# Nanobody variants against a VapC family toxin

The target was a type II toxin-antitoxin system VapC family toxin from Glycomyces.

Target sequence: MTDGLELSALGLLDTCTVIDFSEIDRAHLPKISAVCTITMAELEAGPHAARDDTAEEVRRRQRLQWAQVSFPDPLPFDRQAAATYGSAHLLYLSAGRKPRKFFADLLIASVAIANQLPLYTRNAKDFEPLRSMLDIREV

Starting nanobody, numbered sequentially along the chain: QLQLVESGGGLVQAGGSMRLSCAASGSISNNRMGWHRQAPGKQRELVAAIIRRTKAYDDSVKGRFTISRDNTKNTVYLQMNSLKVEDTAVYYCARGSSAKPGLKNYWGQGTQVTVSS

Computed backbone of the complex, before any changes:
């Protein structure tokens, strides 16, 4: 019986999950991991944010390089993701949260929703208002 | 009801190449499409997926396999290069449901790929 085999073996990782990738038990990660361009932008900014701490800057540059090799074709934040963002924004407001405090998370989640992918995150609580639209997997 | 038919499998020597095709009876342009494989005694595993224009691969096939889609022919391809004996399996094409994630996929009947040393 193969009814349980699905393309759900593919999942979108948020930025925290990418940062902690080597520390996460592979059984909790999707078989094939994808990232979006928002995560790549955050990783691109990482070394510059640590420029006054040489050891941390090097660690973040190494992480960026690893991510670029591992995820050469990130999912774009495109028009469909942008349209989805409005609904995500409303759900955060309705839950009494400030969408701007979660801006990057909402952009990443919008890519996941638009592409019908589960989102893998270290911080499932940060995405809780989106459970009606998004399959959230905590790792 | 959508039908998926795989073709292009067969016997090939290690180091060789093979291209699998998956013909769909309807439009696939707005769907996640993927290739899975099942070796004898093992569970079916996803090896490649295409989401609109973005392609994703299992680590075991990165750099060797390429998934592509021709929306005018409603066909998905898997180009397999530098084949290894470990790639021997039945290869299945799948289309993801357009509903919520985790809903049932549509599957083809599979095509056998056998890599000899």
């Amino acid at each position: 019986m193969t009814d349980g085999l699905e393309l759900s073996a593919l999942g979108l990782l948020d930025t925290c999950t990418v940062i902690d990738f080597s520390e996460i038990d592979r059984a909790h990660l999707p078989k094939i991991s994808a990232v979006c361009t928002i995560t790549m932008a955050e990783l691109e900014a990482g070394p510059h944010a640590a420029r006054d701490d040489t050891a941390e800057e090097v660690r973040r540059r190494q992480r960026l390089q690893w991510a670029q090799v591992s995820f050469p074709d990130p999912l774009p934040f495109d028009r469909q993701a942008a349209a989805t963002y409005g609904s995500a924004h409303l759900l955060y407001l309705s839950a009494g949260r400030k969408p701007r405090k979660f801006f990057a998370d909402l952009l990443i989640a919008s890519v996941a929703i638009a592409n019908q992918l589960p989102l893998y995150t270290r911080n499932a609580k940060d995405f809780e208002p989106l459970r009606s639209m998004l399959d959230i997997r905590e790792v | 009801q959508l039908q998926l038919v795989e073709s292009g499998g067969g016997l090939v020597q290690a180091g060789g190449s093979m291209r699998l095709s998956c013909a769909a009876s309807g439009s696939i342009s707005n769907n996640r499409m993927g290739w899975h494989r099942q070796a004898p005694g093992k569970q079916r595993e996803l090896v490649a997926a295409i989401i609109r224009r973005t392609k994703a691969y299992d680590d075991s096939v990165k750099g060797r396999f390429t998934i592509s889609r021709d929306n005018t022919k409603n066909t998905v391809y898997l180009q397999m290069n530098s084949l290894k004996v470990e790639d021997t399996a039945v290869y299945y094409c799948a289309r993801g449901s357009s509903a919520k994630p985790g809903l049932k996929n549509y599957w083809g009947q599979g095509t056998q790929v056998t890599v000899s040393s």

All structures, and all judgments of whether a mutation strengthened, weakened or preserved binding, were computed rather than measured.

## Trial 1: p.Tyr57Ile and p.Asn105Phe

Predicted affinity fell below that of the starting design with p.Tyr57Ile in CDR2 and p.Asn105Phe in CDR3. Tyr57 had only grazed target Ile32, while Asn105 had rested against target Glu6 and Leu7. The variant could not be placed reliably, and neither mutation's effect was isolated.

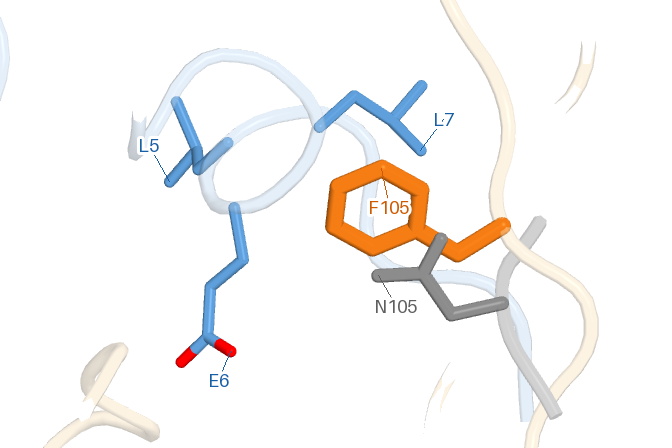
Mutation p.Asn105Phe, old side chain gray and new orange, with target Leu5, Glu6 and Leu7 in blue. The close-ups each come from a single predicted structure, whose polar contacts are dashed; the text follows the consensus of the predictions, so the two can differ.

## Trial 2: p.Arg32Asp and p.Ser98Ala

Combining p.Arg32Asp in CDR1 with p.Ser98Ala in CDR3 gave a far poorer predicted binder. Both original residues had hydrogen-bonded with target Gln116, and Arg32 had also lain against target Leu7. No convincing complex emerged, possibly because the short, acidic aspartate could not replace arginine as a hydrogen-bond donor.

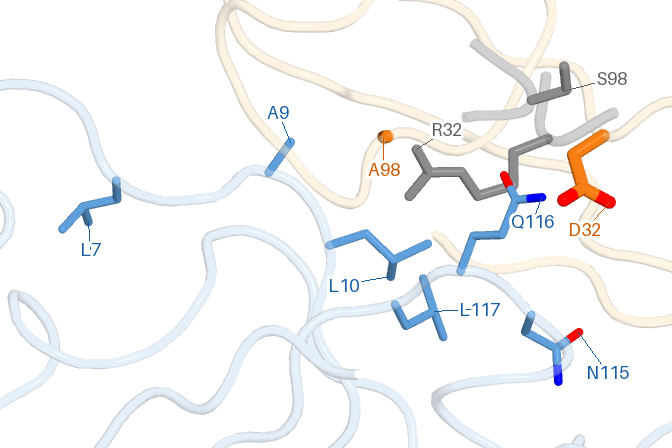
Mutations p.Arg32Asp and p.Ser98Ala with target Leu7, Asn115 and Gln116.

## Trial 3: p.Asp58Gly and p.Ser97Ala

The variant carrying p.Asp58Gly in CDR2 and p.Ser97Ala in CDR3 scored far below the starting design. Asp58 had formed a salt bridge with target Lys31 and contacted target Ile32, whereas Ser97 had scarcely reached target Gln116. Losing the aspartate seemed the likelier cause, although no dependable pose was available to check.

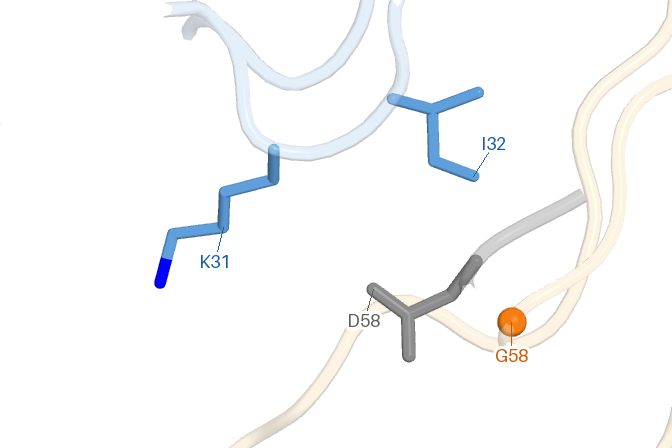
Mutation p.Asp58Gly with target Lys31 and Ile32.

## Trial 4: p.Ser98Gly

Predicted affinity was essentially unchanged by p.Ser98Gly in CDR3, which was not retained. The residue's backbone hydrogen bond to target Gln116 disappeared, as did the packing of binder His36 and Asn105 against target Leu7, suggesting that these contacts were dispensable.

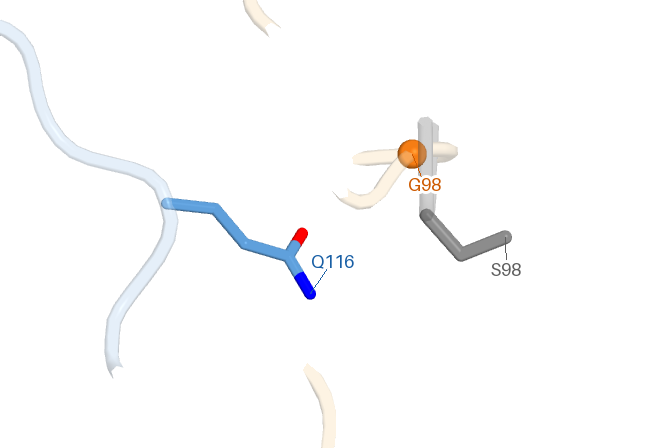
Mutation p.Ser98Gly with target Gln116.

## Trial 5: p.Lys55Tyr

With p.Lys55Tyr in CDR2, the nanobody was predicted to bind more weakly. Both residues hydrogen-bonded to target Asp73 through their backbone, so the contacts did not explain the decline. A positive charge may be preferable near that aspartate.

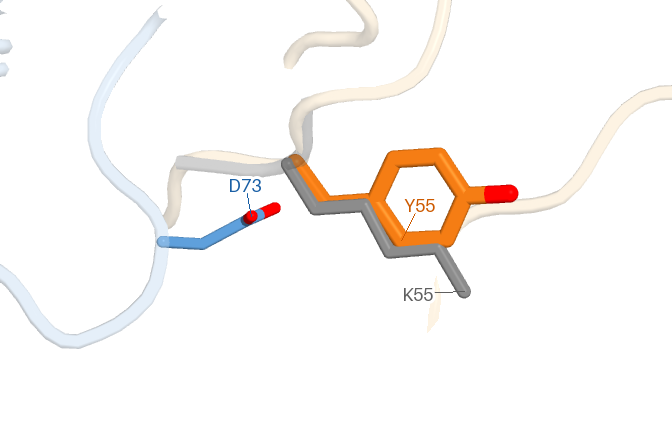
Mutation p.Lys55Tyr with target Asp73.

## Trial 6: p.Arg32Ala and p.Ala49Trp

Predicted affinity fell sharply with p.Arg32Ala in CDR1 and p.Ala49Trp in CDR2. The first removed the side chain that had met target Leu7 and Gln116; the second added a large ring system where alanine had skimmed target Leu10. Lost contacts, crowding or both could explain why no reliable binding mode was found.

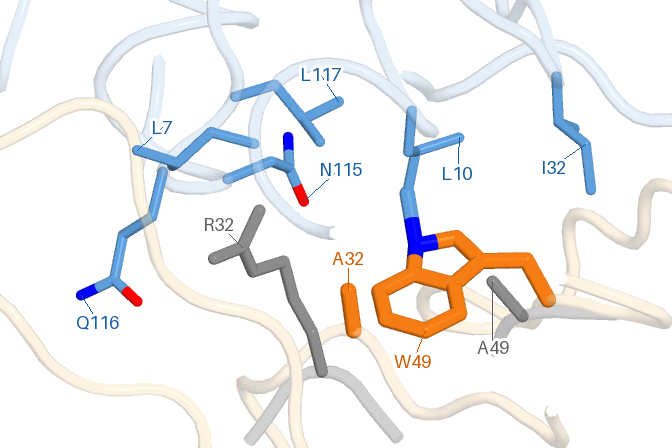
Mutations p.Arg32Ala and p.Ala49Trp with target Leu7, Leu10 and Gln116.

## Trial 7: p.Ile51Tyr

The CDR2 mutation p.Ile51Tyr greatly underperformed the starting design in silico. Ile51 had nestled among target Leu10, Leu75, Asn115 and Leu117. The variant had no trustworthy pose, suggesting that this largely hydrophobic site accepted a compact aliphatic side chain better than a bulky ring.

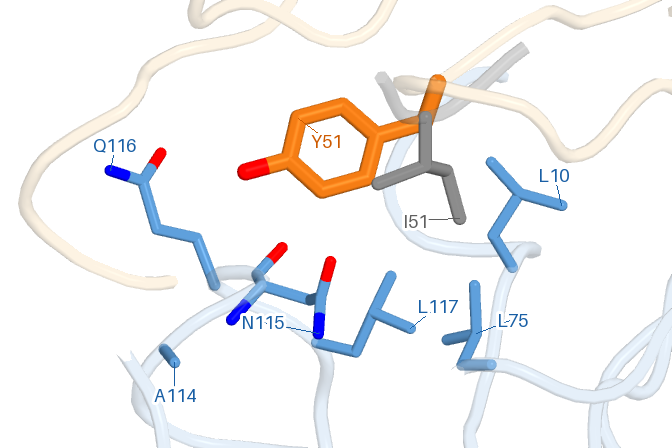
Mutation p.Ile51Tyr with target Leu10, Leu75, Asn115 and Leu117.

## Trial 8: p.Ala99Arg

Predicted affinity rose with p.Ala99Arg in CDR3, and this variant became the best design so far. Alanine and arginine both merely brushed target Gln116, so direct contacts did not account for the gain. Longer-range attraction to acidic target residues was one possibility.

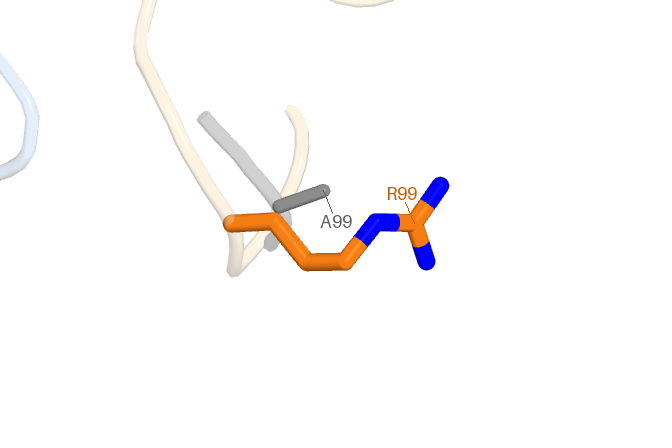
Mutation p.Ala99Arg, with no target residue close enough to draw.

## Trial 9: p.Arg52Leu and p.Ala94Phe

Adding p.Arg52Leu in CDR2 and p.Ala94Phe in CDR3 to the Arg99 design produced a poorer predicted binder. Leu52 lacked arginine's salt bridge to target Asp78 and hydrogen bond to target Gln80, and Phe94 made no stable contact. The nanobody shifted so that its Arg99 engaged those two partners instead, but its Arg32, Ile51 and Lys55 lost contacts. The compensation appeared incomplete.

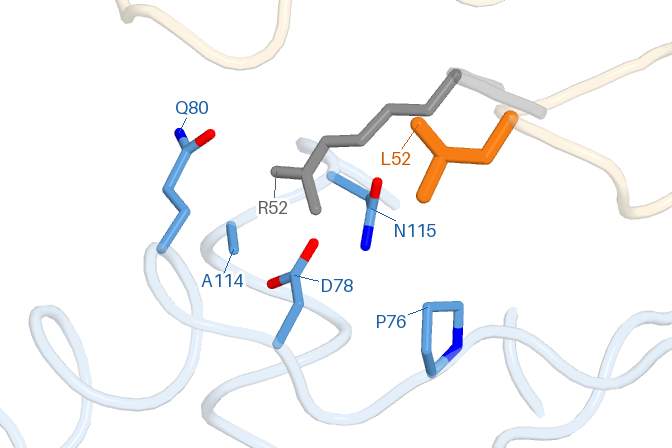
Mutation p.Arg52Leu with target Asp78, Gln80 and Asn115.

## Trial 10: p.Ala56Leu

With p.Ala56Leu in CDR2, the nanobody was predicted to bind much more tightly, and Leu56 was carried forward alongside Arg99. Alanine had hardly reached target Leu10 and Ile32, whereas leucine settled against Ala34 on a target strand. The longer side chain probably filled unused hydrophobic space.

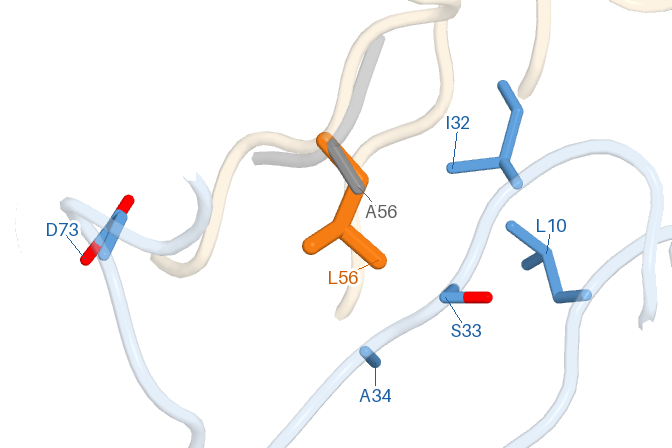
Mutation p.Ala56Leu with target Leu10, Ile32 and Ala34.

## Trial 11: p.Leu56Phe

At the same position, p.Leu56Phe scored below the best design so far. Phenylalanine contacted target Leu10 and Leu75 as well as Ala34, but the nanobody moved on the target. Leucine's advantage over both alanine and phenylalanine suggested a space suited to intermediate size.

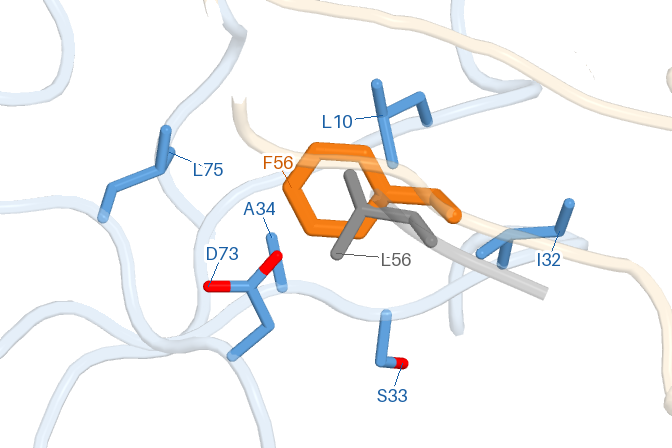
Mutation p.Leu56Phe with target Leu10, Ala34 and Leu75.

## Trial 12: p.Pro101Thr

The CDR3 mutation p.Pro101Thr left predicted affinity about level and was not kept. Neither residue held a consistent target contact in this comparison. New packing elsewhere, of binder Arg32 with target Gln116 and binder Leu56 with target Leu10, brought no evident benefit.

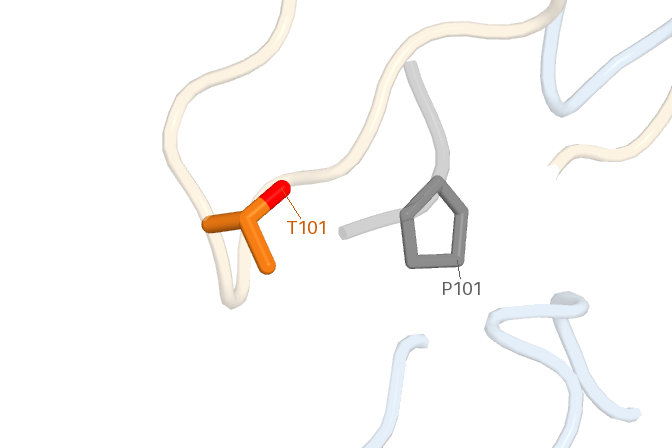
Mutation p.Pro101Thr, with the old binder overlaid on the new pose and no target residue close enough to draw.

## Trial 13: p.Gly96Leu and p.Ser97Gly

Together, p.Gly96Leu and p.Ser97Gly in CDR3 outperformed the best design so far in silico, and both were retained. Leu96 and Gly97 only grazed target Leu10 and Leu7, respectively, and their predecessors had been similarly marginal. However, binder Arg32 gained hydrogen bonds to target Gln116 and the Asn115 backbone, plus packing against Gln116. The pair may have acted indirectly by reshaping the loop.

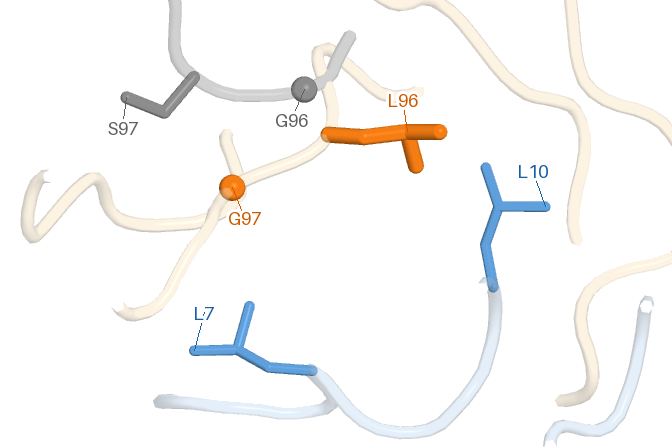
Mutations p.Gly96Leu and p.Ser97Gly with target Leu7 and Leu10.

## Trial 14: p.Leu103Glu

Introducing p.Leu103Glu into CDR3 lowered predicted affinity. Neither residue made more than glancing contact. Binder Arg32 exchanged its new hydrogen bonds for one to the target Gln116 backbone, and binder Lys100 lost its bond to the target Arg131 backbone, pointing to an indirect effect.

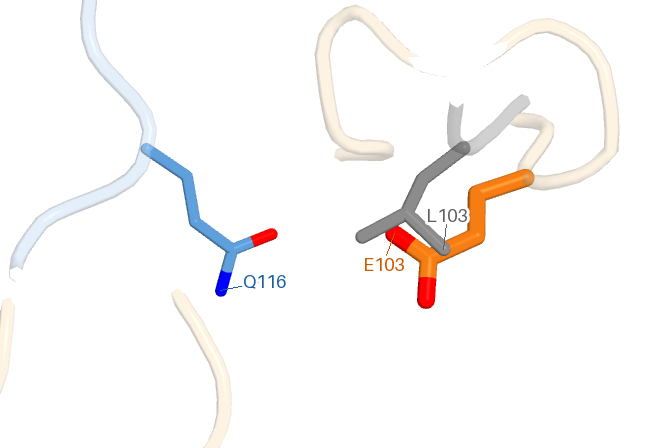
Mutation p.Leu103Glu with target Gln116.

## Trial 15: p.Gly97Ala and p.Tyr106Phe

The CDR3 pair p.Gly97Ala and p.Tyr106Phe underperformed in silico. Neither new residue engaged the target consistently. Binder Arg99 gained contacts with target Met133 and escaped the like charge of target Arg137, but binder Arg32 lost its hydrogen bonds to target Asn115 and Gln116, which may have mattered more.

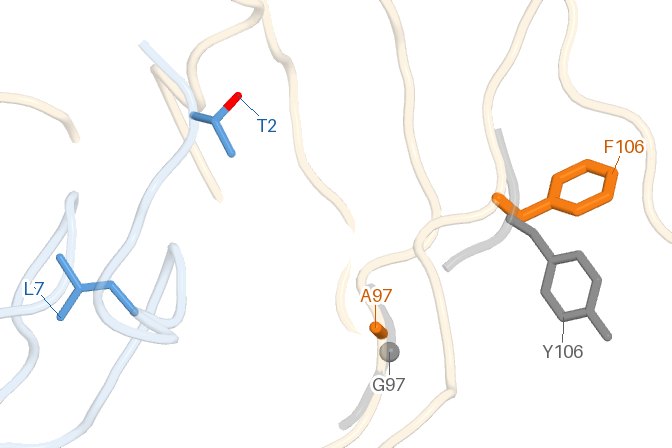
Mutations p.Gly97Ala and p.Tyr106Phe with target Thr2 and Leu7.

## Trial 16: p.Lys100Ile

The variant with p.Lys100Ile in CDR3 scored on a par with the best design so far and did not replace it. Isoleucine kept lysine's packing against target Met133 and Leu134, lost the hydrogen bond to the target Arg131 backbone and added contact with target Asp135, apparently an even exchange.

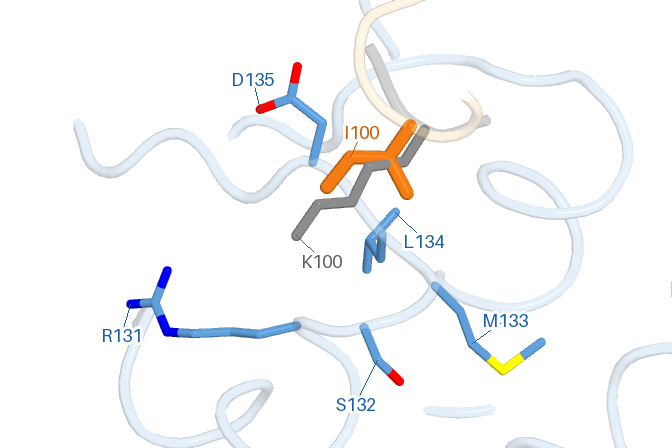
Mutation p.Lys100Ile with target Arg131 through Asp135.

## Trial 17: p.Ile51Trp and p.Arg52His

Predicted affinity dropped steeply with p.Ile51Trp and p.Arg52His in CDR2. Trp51 traded contact with target Leu75 for Leu10 and hydrogen-bonded to target Asn115, while His52 lost the links to target Asp78 and Gln80. Binder Thr54 and Lys55 also lost contacts with target Asp73. Either the added bulk or the missing salt bridge could have contributed.

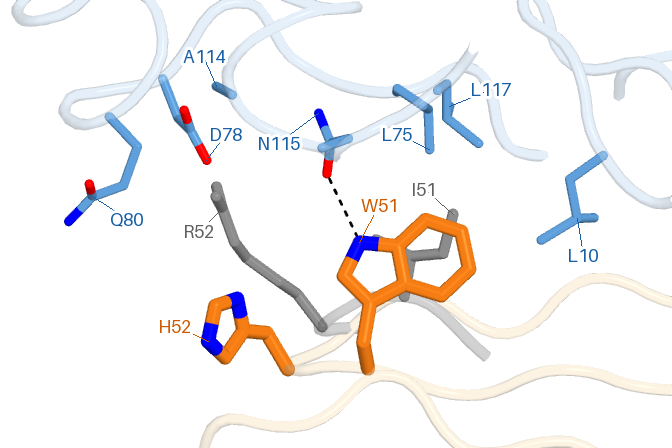
Mutations p.Ile51Trp and p.Arg52His with target Leu75, Asp78, Gln80 and Asn115.

## Overall best design

The trial 13 design, carrying p.Ala56Leu, p.Gly96Leu, p.Ser97Gly and p.Ala99Arg, ranked highest. It was a far better predicted binder than the starting design, with a confidently modelled interface.

Final sequence: QLQLVESGGGLVQAGGSMRLSCAASGSISNNRMGWHRQAPGKQRELVAAIIRRTKLYDDSVKGRFTISRDNTKNTVYLQMNSLKVEDTAVYYCARLGSRKPGLKNYWGQGTQVTVSS

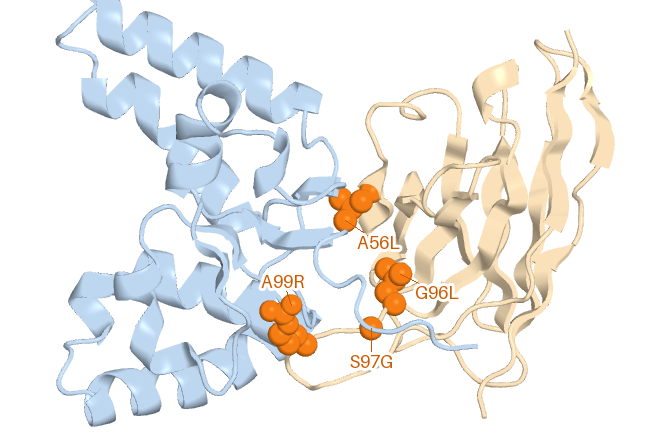
The final complex, target pale blue and binder pale orange, with side chains that differ from the start as orange spheres.

## What the predictions favored

The clearest preferences lay in CDR2: medium-sized aliphatic side chains, with Ile51 against target Leu75, Asn115 and Leu117, and Leu56 against target Ala34. Around them, the favored design paired binder Arg52 with target Asp78, binder Glu45 and Asp58 with target Lys31, and binder Asp59 with target Arg26. Binder Arg32 supplied hydrogen bonds to target Asn115 and Gln116. Support for Arg32, Arg52 and Asp58 came from paired mutations, and Glu45 and Asp59 were never varied.

In CDR3, the predictions favored Leu96 together with Gly97, and arginine at 99, which formed a salt bridge with target Asp135 in the final model despite nearby target Arg137. Binder positions 98, 100 and 101 each tolerated a substitution.

The predictions argued against aromatic residues at binder positions 51, 55 and 56, glutamate at 103 and, less directly, removing the charged side chains at 32, 52 and 58.